# Side-chain swaps in a nanobody against a Nitrospira DUF1883 protein

The target was a DUF1883 domain-containing protein from an unclassified Nitrospira, possibly a single domain of it.

Target sequence: MYTNQAVSVDMRIVGKLVLVDLHGSGDALQLAFNDLANRFELLIEAGALKWSKARADHFVLMPQSDWTSLEVISETKRQLRL

Starting nanobody, numbered sequentially rather than by an antibody scheme: QVKLQESGGGLVQPGGSLRLSCASSVPISSFDYMGWYRQAPGKQRELVAGIFGSGRTSYADSVKGRFTISRDDAKNTVFLQMNSLTTEDTAVYYCNARAVEDSKFYRYWGQGTQVTVSS

The two are predicted to dock like this:
């Protein structure tokens, strides 16, 4: 789980998808959301994701065909230093 | 002041091989990702191969099984081994590196090296 004092991030697998939930409030939540949106866009460009979709305070991620959902979670946690 | 310098491009016959190098002016362990992209005339720049700090690689479908990305942290260099080349691989190849510090996202590009596959 990604945590600082104001925001936590939870990641889980549903089928082939990775769901990323953010928990927090105010400006801290918005900053964390924007940071993750940028990271997921970079993962698309780097060939780890096919796409990402933002839905309120969560993301839905589709891994690239040769990437598993566990690998996407692992790389995301590494970038967040979890 | 991060500088990336590509080398190893050139003219090669179909079926031939080339090895591209990308030397970094800073330790490559400082990057979250390094990759090779290419651009042929009249086309958009496209991913060829990438390598993450974890060692996980990614490849465009068109090069899988023929190209291999690797890194040598001691030499501050990333390599692209290109085998079984075809004319469709003709392009300028660019090295790319990415870092994230304090929520700022940095991209660095080399100047490119020409690869020409022609009989």
């Amino acid at each position: 789980m990604y945590t600082n004092q104001a925001v936590s991030v939870d990641m889980r697998i549903v089928g082939k998808l990775v769901l990323v939930d953010l928990h927090g409030s105010g400006d801290a939540l918005q900053l964390a959301f924007n940071d993750l949106a940028n990271r997921f866009e970079l993962l698309i460009e780097a060939g780890a994701l096919k796409w990402s979709k933002a839905r309120a305070d969560h993301f839905v991620l589709m891994p690239q065909s040769d990437w598993t959902s566990l690998e996407v979670i692992s790389e995301t946690k590494r970038q967040l230093r979890l | 002041q991060v500088k990336l310098q590509e080398s190893g491009g050139g003219l090669v016959q179909p079926g031939g091989s080339l090895r591209l190098s990308c030397a970094s002016s800073v330790p490559i362990s400082s990057f979250d990702y390094m990759g090779w992209y290419r651009q042929a005339p009249g086309k958009q720049r496209e991913l060829v191969a990438g390598i993450f700090g974890s060692g996980r690689t990614s490849y465009a479908d068109s090069v899988k099984g023929r190209f291999t990305i690797s890194r040598d942290d001691a030499k501050n260099t990333v390599f692209l081994q290109m085998n079984s080349l075809t004319t469709e691989d003709t392009a300028v190849y660019y090295c790319n590196a990415r870092a994230v510090e304090d929520s700022k996202f940095y991209r660095y590009w080399g100047q490119g090296t020409q690869v020409t596959v022609s009989s």

All structures and binding effects described here were computed, so however plausible, they remain unmeasured predictions.

## D32E and S103G

In the binder's CDR1, D32 made a backbone hydrogen bond to target R78, while S103 in CDR3 only grazed target D35. The variant with both swaps scored above the starting design and became the current lead.

E32 kept the backbone bond and added salt bridges to target R39 and R78, whereas G103 had no persistent contact. Binder R98 and F105 each lost an interaction with target L42. Glutamate's extra methylene plausibly brought its charge within reach of the arginines, although neither swap was tested alone.

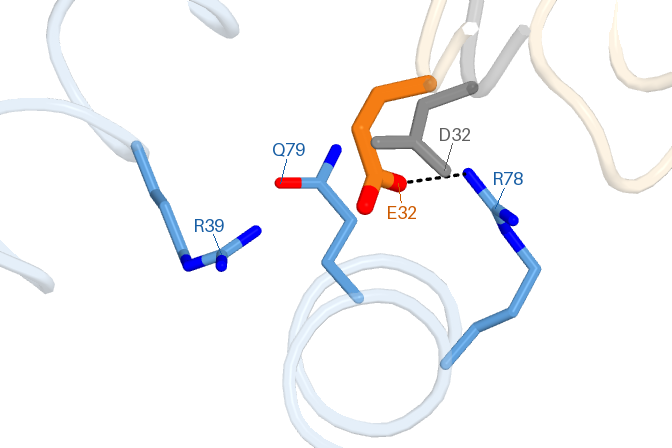
D32E beside target R39, R78 and Q79, with the old side chain in gray, the new one in orange and target residues in blue. Throughout, dashed lines are the polar contacts of just the one model drawn; the description keeps to bonds found in a majority of the models.

## E32G and Y33G

Binder E32 paired with target R39 and R78, and its neighbor Y33 rested against target L42 and A46. With glycine at both positions, the design scored far below the current lead.

No reliable binding pose emerged. Lost charge pairing, lost aromatic packing and a floppier CDR1 could all have contributed.

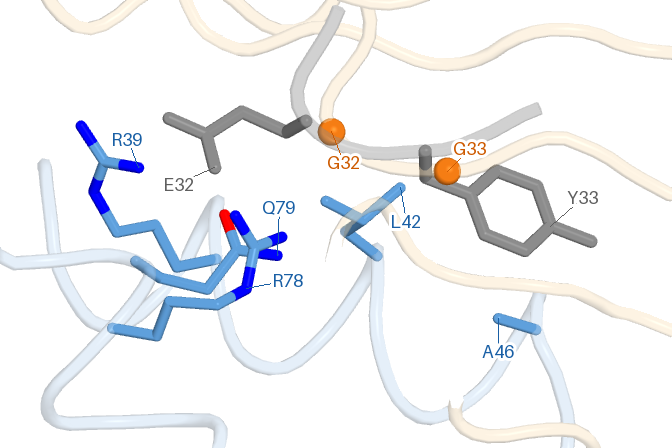
E32G and Y33G with target R39, L42, A46, R78 and Q79.

## R98M and F105Q

In CDR3, binder R98 lay against target L42 and formed a salt bridge with E45. Binder F105 covered target D35, N38 and R39. This variant scored far below the lead.

M98 kept only the L42 contact, and Q105 touched only N38, hydrogen-bonding to its backbone. Binder V100 and G103 picked up contacts, and Y37 shifted its hydrogen bond from the backbone of target E45 to the side chain. Glutamine may have covered the helix less well than a broad ring, but this pair alone could not separate the swaps.

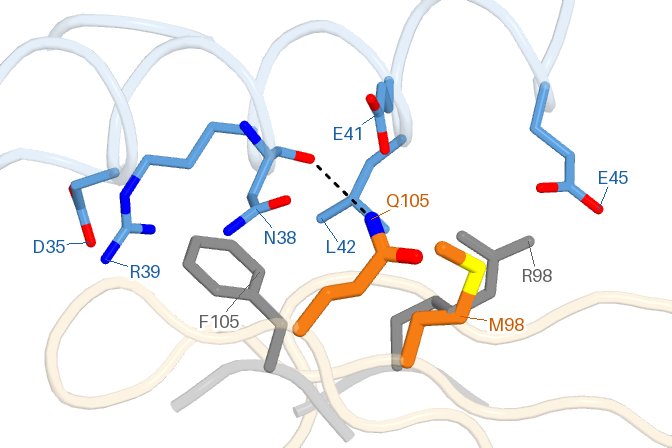
F105Q and R98M near target D35, N38, R39, L42 and E45.

## S58N

Binder S58, in CDR2, hydrogen-bonded to the backbone of target A46. Asparagine here scored far below serine.

N58 preserved that bond, and binder F105 gained a contact with target L42. However, F105 left D35 and R39, and binder Y37 lost its bond to the target E45 backbone. The larger amide may have nudged the whole nanobody out of position.

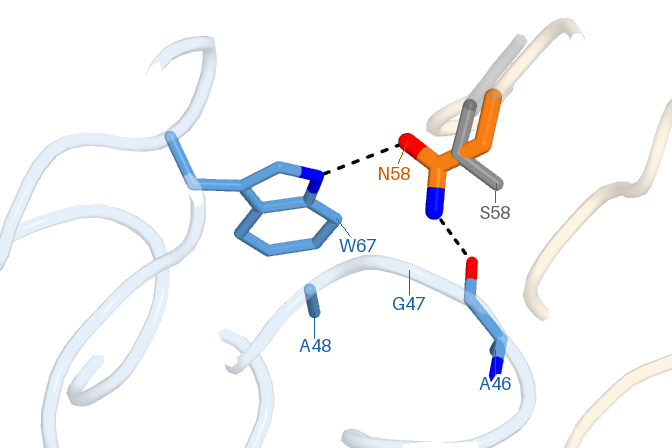
S58N next to target A46, G47, A48 and W67.

## Y33D

The ring of binder Y33 leaned on target L42 and A46. The aspartate variant came in far below the current lead.

D33 merely brushed A46, and new contacts from binder R98 and F105 did not compensate. A short, charged side chain was probably a poor cover for this nonpolar patch.

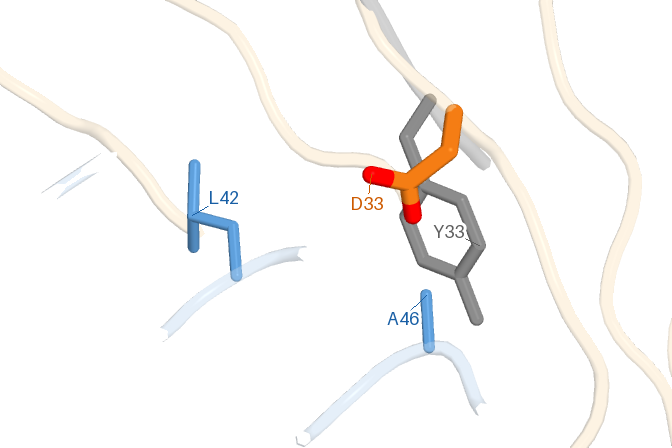
Y33D with target L42 and A46.

## F52K and V100D

Binder F52, in CDR2, nestled among target L43, A46, W67 and E75, while V100 in CDR3 lay against target R39. Together, the swaps scored far below the lead.

The variant could not be placed on the target with confidence. Lysine among largely nonpolar neighbors was a plausible cause, though the aspartate's share remained unknown.

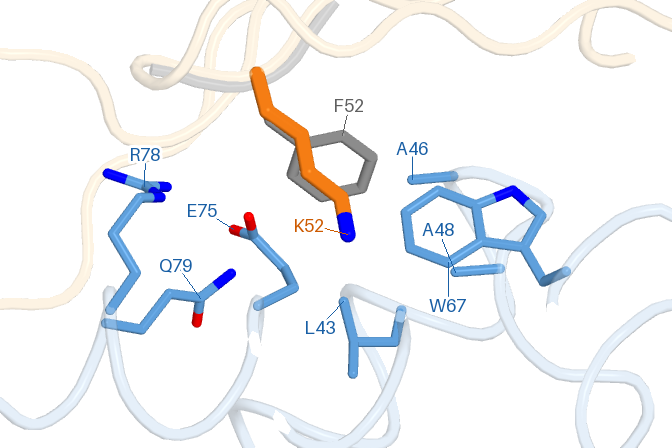
F52K, laid onto the earlier design's pose, among target L43, A46, W67 and E75.

## S54K and R56K

In CDR2, binder S54 lightly touched target E75 and R78. Binder R56 lay against target W67 and E71, formed a salt bridge with E71 and hydrogen-bonded to the D66 backbone. The double lysine variant scored below the lead.

K56 reproduced those interactions, and K54 found no lasting partner, so the contacts did little to explain the drop. Lysine might have suited the W67 ring less than arginine's flat guanidinium did, or K54 might have been repelled by R78.

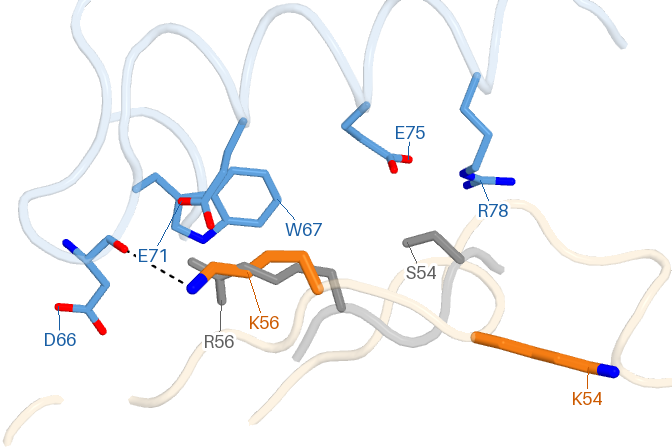
R56K and S54K with target D66, W67, E71, E75 and R78.

## G53S

Binder G53, in CDR2, had only a glancing contact with target R78. Serine scored about level with it, and the lead kept glycine.

S53 hydrogen-bonded to R78, but binder E32 lost its backbone bond to the same residue. One interaction apparently just replaced another.

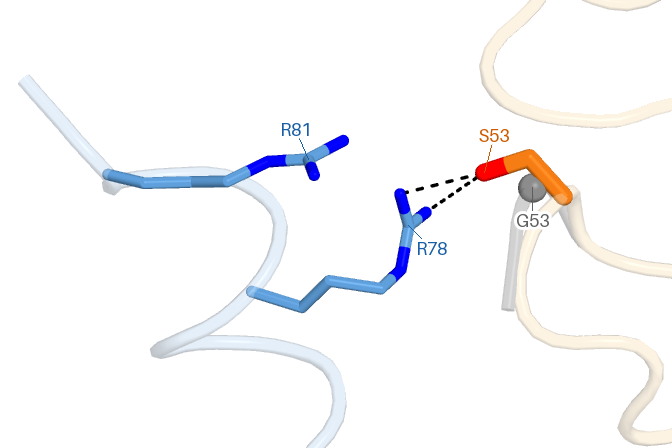
G53S near target R78 and R81.

## K104I

Binder K104, in CDR3, had no sustained contact with the target. The isoleucine variant scored roughly even with the lead and was not carried forward.

I104 also stayed clear of the target, which probably explained why trading a charge for a hydrophobic group mattered so little.

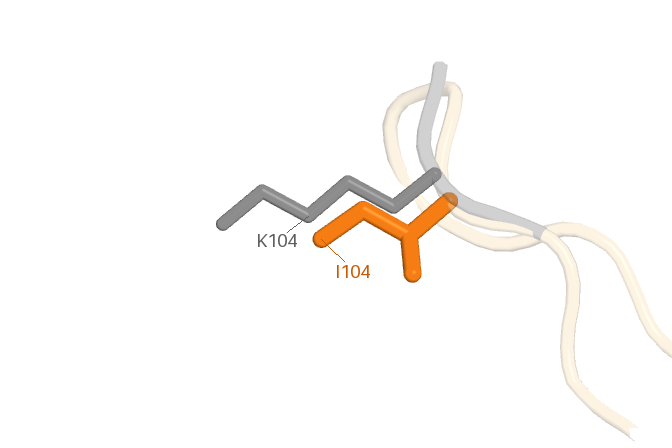
K104I, with no target residue close enough to be drawn.

## F52S

This swap replaced only the binder ring that sat among target L43, A46, W67 and E75. The result scored far below the current lead.

No dependable pose was found. Serine was presumably too small and polar to fill the space between those residues.

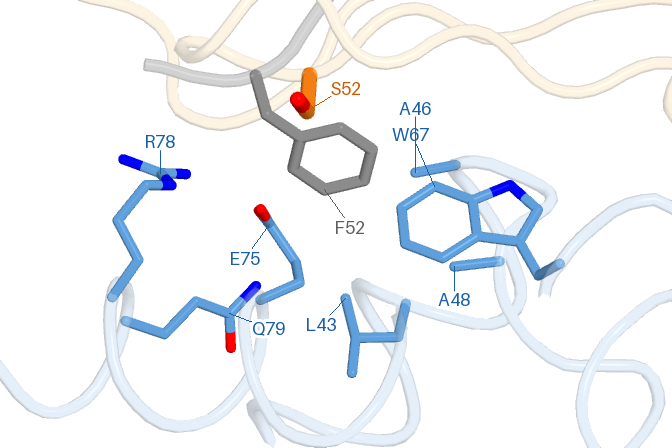
F52S surrounded by target L43, A46, W67 and E75.

## S58T

Threonine took the place of binder S58, the hydrogen-bond partner of the target A46 backbone. The variant scored on a par with the lead, so serine stayed.

T58 kept the bond and also touched target W67, while binder F52 gained a contact with L42. Unlike asparagine, threonine retained a hydroxyl close to the main chain, and its extra methyl seemed to fit without bringing a clear benefit.

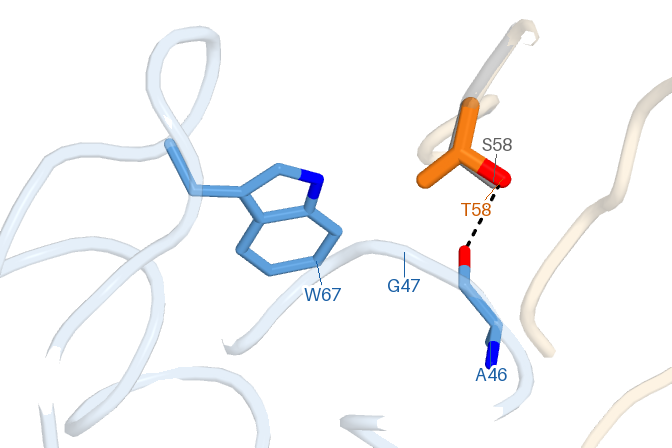
S58T beside target A46, G47 and W67.

## R107T

Binder R107, in CDR3, formed a salt bridge with target E45. Threonine at this position scored below the lead.

T107 had no consistent contact with the target. Short and neutral, it could neither reach the glutamate nor balance its charge, which likely accounted for the decline.

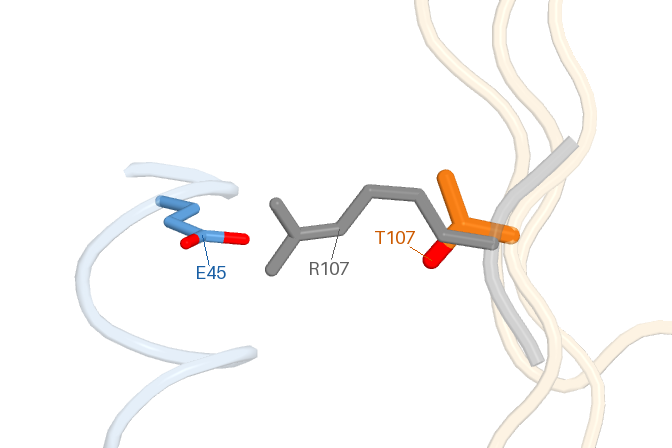
R107T and target E45.

## F52W and S58G

Binder F52 occupied the space between target L43, A46, W67 and E75, and S58 bonded to the A46 backbone. Swapping both put the design far below the lead.

The modelled pose was unreliable. Tryptophan may have been too bulky, but the accompanying glycine prevented a separate verdict on it.

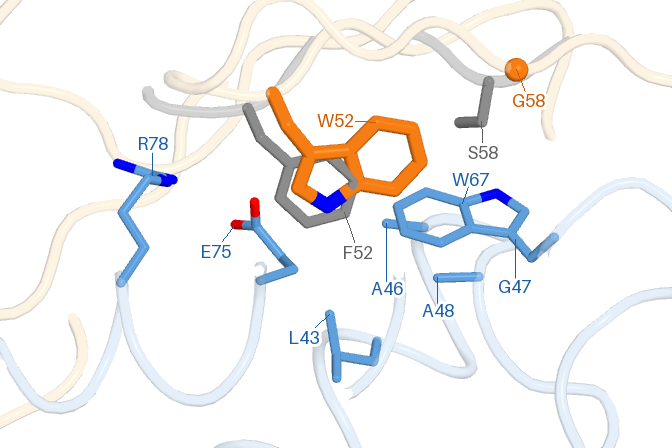
F52W and S58G with target L43, A46, G47, W67 and E75.

## S58G

Here glycine alone replaced binder S58, whose partner was the target A46 backbone. This variant also scored far below the lead.

Again there was no trustworthy pose. Removing the side chain may have left a gap or loosened the binder's strand. Since S58G was this damaging by itself, the preceding pair revealed little about tryptophan at 52.

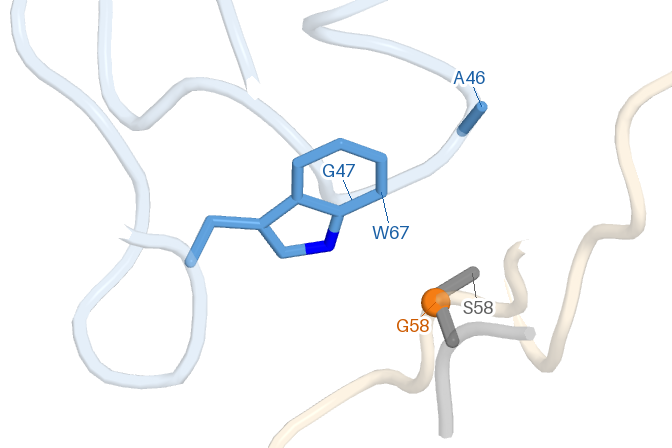
S58G near target A46, G47 and W67.

## F52Q

Glutamine replaced binder F52, the ring in contact with target L43, A46, W67 and E75. It scored far below phenylalanine.

The complex could not be modelled with confidence. Glutamine offered more length than serine yet fared similarly, suggesting that the site needed a broad nonpolar surface.

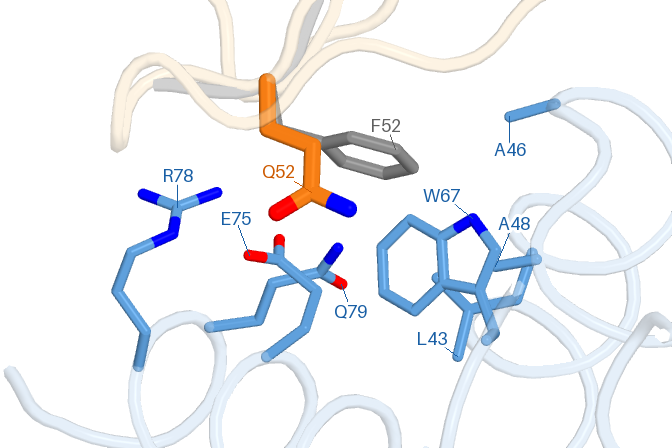
F52Q, laid onto the earlier design's pose, with target L43, A46, W67 and E75.

## S58L

Binder S58, with its hydrogen bond to the target A46 backbone, was changed to leucine. Relative to the current lead, the variant landed far below.

No convincing pose resulted. Taken with asparagine, glycine and threonine, this suggested a tight site suited to a small hydroxyl-bearing side chain.

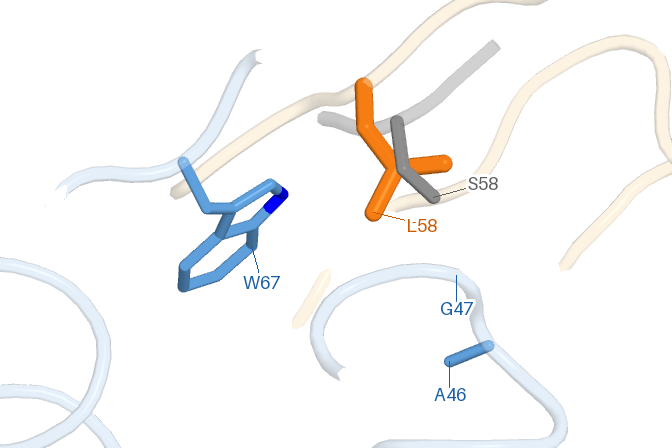
S58L next to target A46, G47 and W67.

## R98M

Binder R98, which touched target L42 and paired with E45, was now swapped on its own. The variant scored above the current lead and replaced it, carrying E32, G103 and M98 forward.

M98 gave up the salt bridge but settled against target L42, E45 and A46. Binder E32 gained a contact with L42, V100 reached N38, and the G103 backbone hydrogen-bonded to N38. Meanwhile, the binder lost the S58 bond to A46, the K64 salt bridge to D66 and the F105 contact with D35.

Flexible, nonpolar methionine probably suited this patch better than arginine, especially with binder R107 still pairing with E45. The result also pointed to F105Q, alone or in combination, as the liability in the earlier pair.

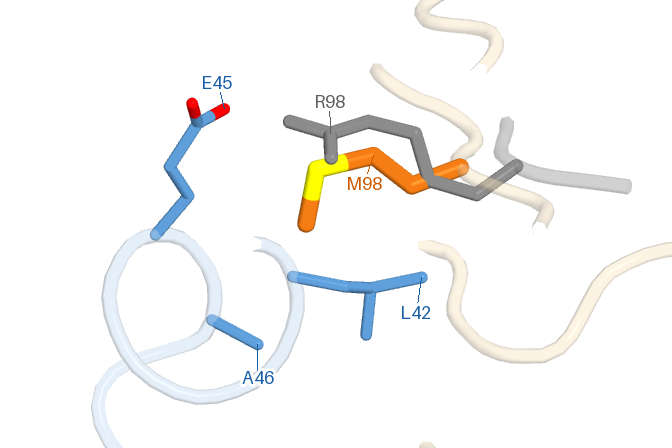
R98M against target L42, E45 and A46.

## M98F and V100E

In the new lead, binder M98 contacted target L42, E45 and A46. Binder V100 rested against target N38 and R39 and made a backbone hydrogen bond to R39. The double swap scored far below this lead.

Its placement on the target was uncertain. A rigid ring may have crowded the helix, or glutamate may have disturbed the valine's packing, but the effects could not be separated.

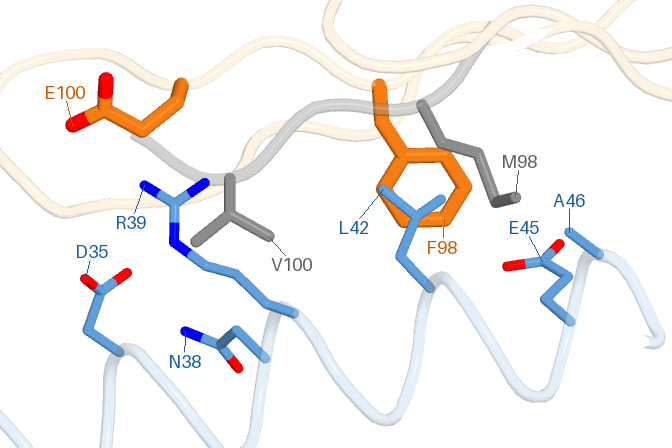
V100E and M98F with target N38, R39, L42, E45 and A46.

## What this target wants from a binder

The best design combined D32E, S103G and R98M. It scored far above the starting nanobody, and its interface was predicted with confidence.

Final sequence: QVKLQESGGGLVQPGGSLRLSCASSVPISSFEYMGWYRQAPGKQRELVAGIFGSGRTSYADSVKGRFTISRDDAKNTVFLQMNSLTTEDTAVYYCNAMAVEDGKFYRYWGQGTQVTVSS

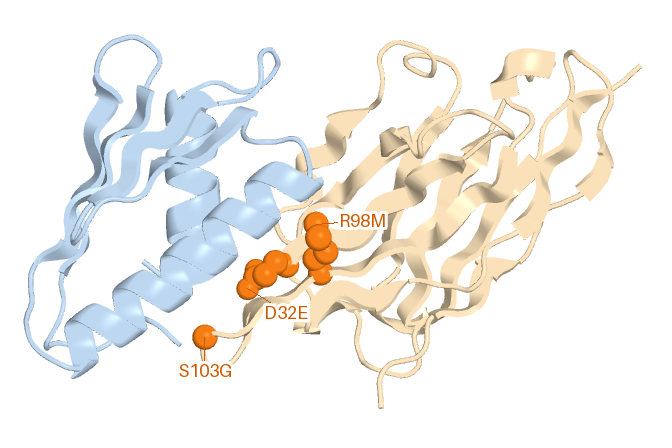
The final complex, with the target in pale blue, the binder in pale orange and side chains that differ from the start as orange spheres.

The predictions favored nonpolar cover for target L42, L43, A46 and W67. On the binder, that meant phenylalanine at 52, tyrosine at 33 and flexible methionine at 98. F105 and V100 extended the contact along the helix around target N38, though neither was swapped alone.

Around this core, the models favored long, complementary charged side chains. Binder R107 paired with target E45, and R56 with E71. Binder E32 bridged target R39 and R78 despite lying near the like-charged E75, although its benefit was never separated from that of G103. The framework residue Y37 added a hydrogen bond to the target E45 backbone.

Binder position 58 did best with serine or threonine. Its hydrogen bond was absent from the final model, so size and fit may have mattered more than the bond. Serine at 53 and isoleucine at 104 made little difference.

The predictions argued against polar replacements for F52, aspartate at 33, glycine or larger side chains such as asparagine and leucine at 58, and loss of the arginine at 107. Glutamine at 105 was also suspect, while acidic residues at 100 appeared only in poorly scoring pairs and could not be judged separately.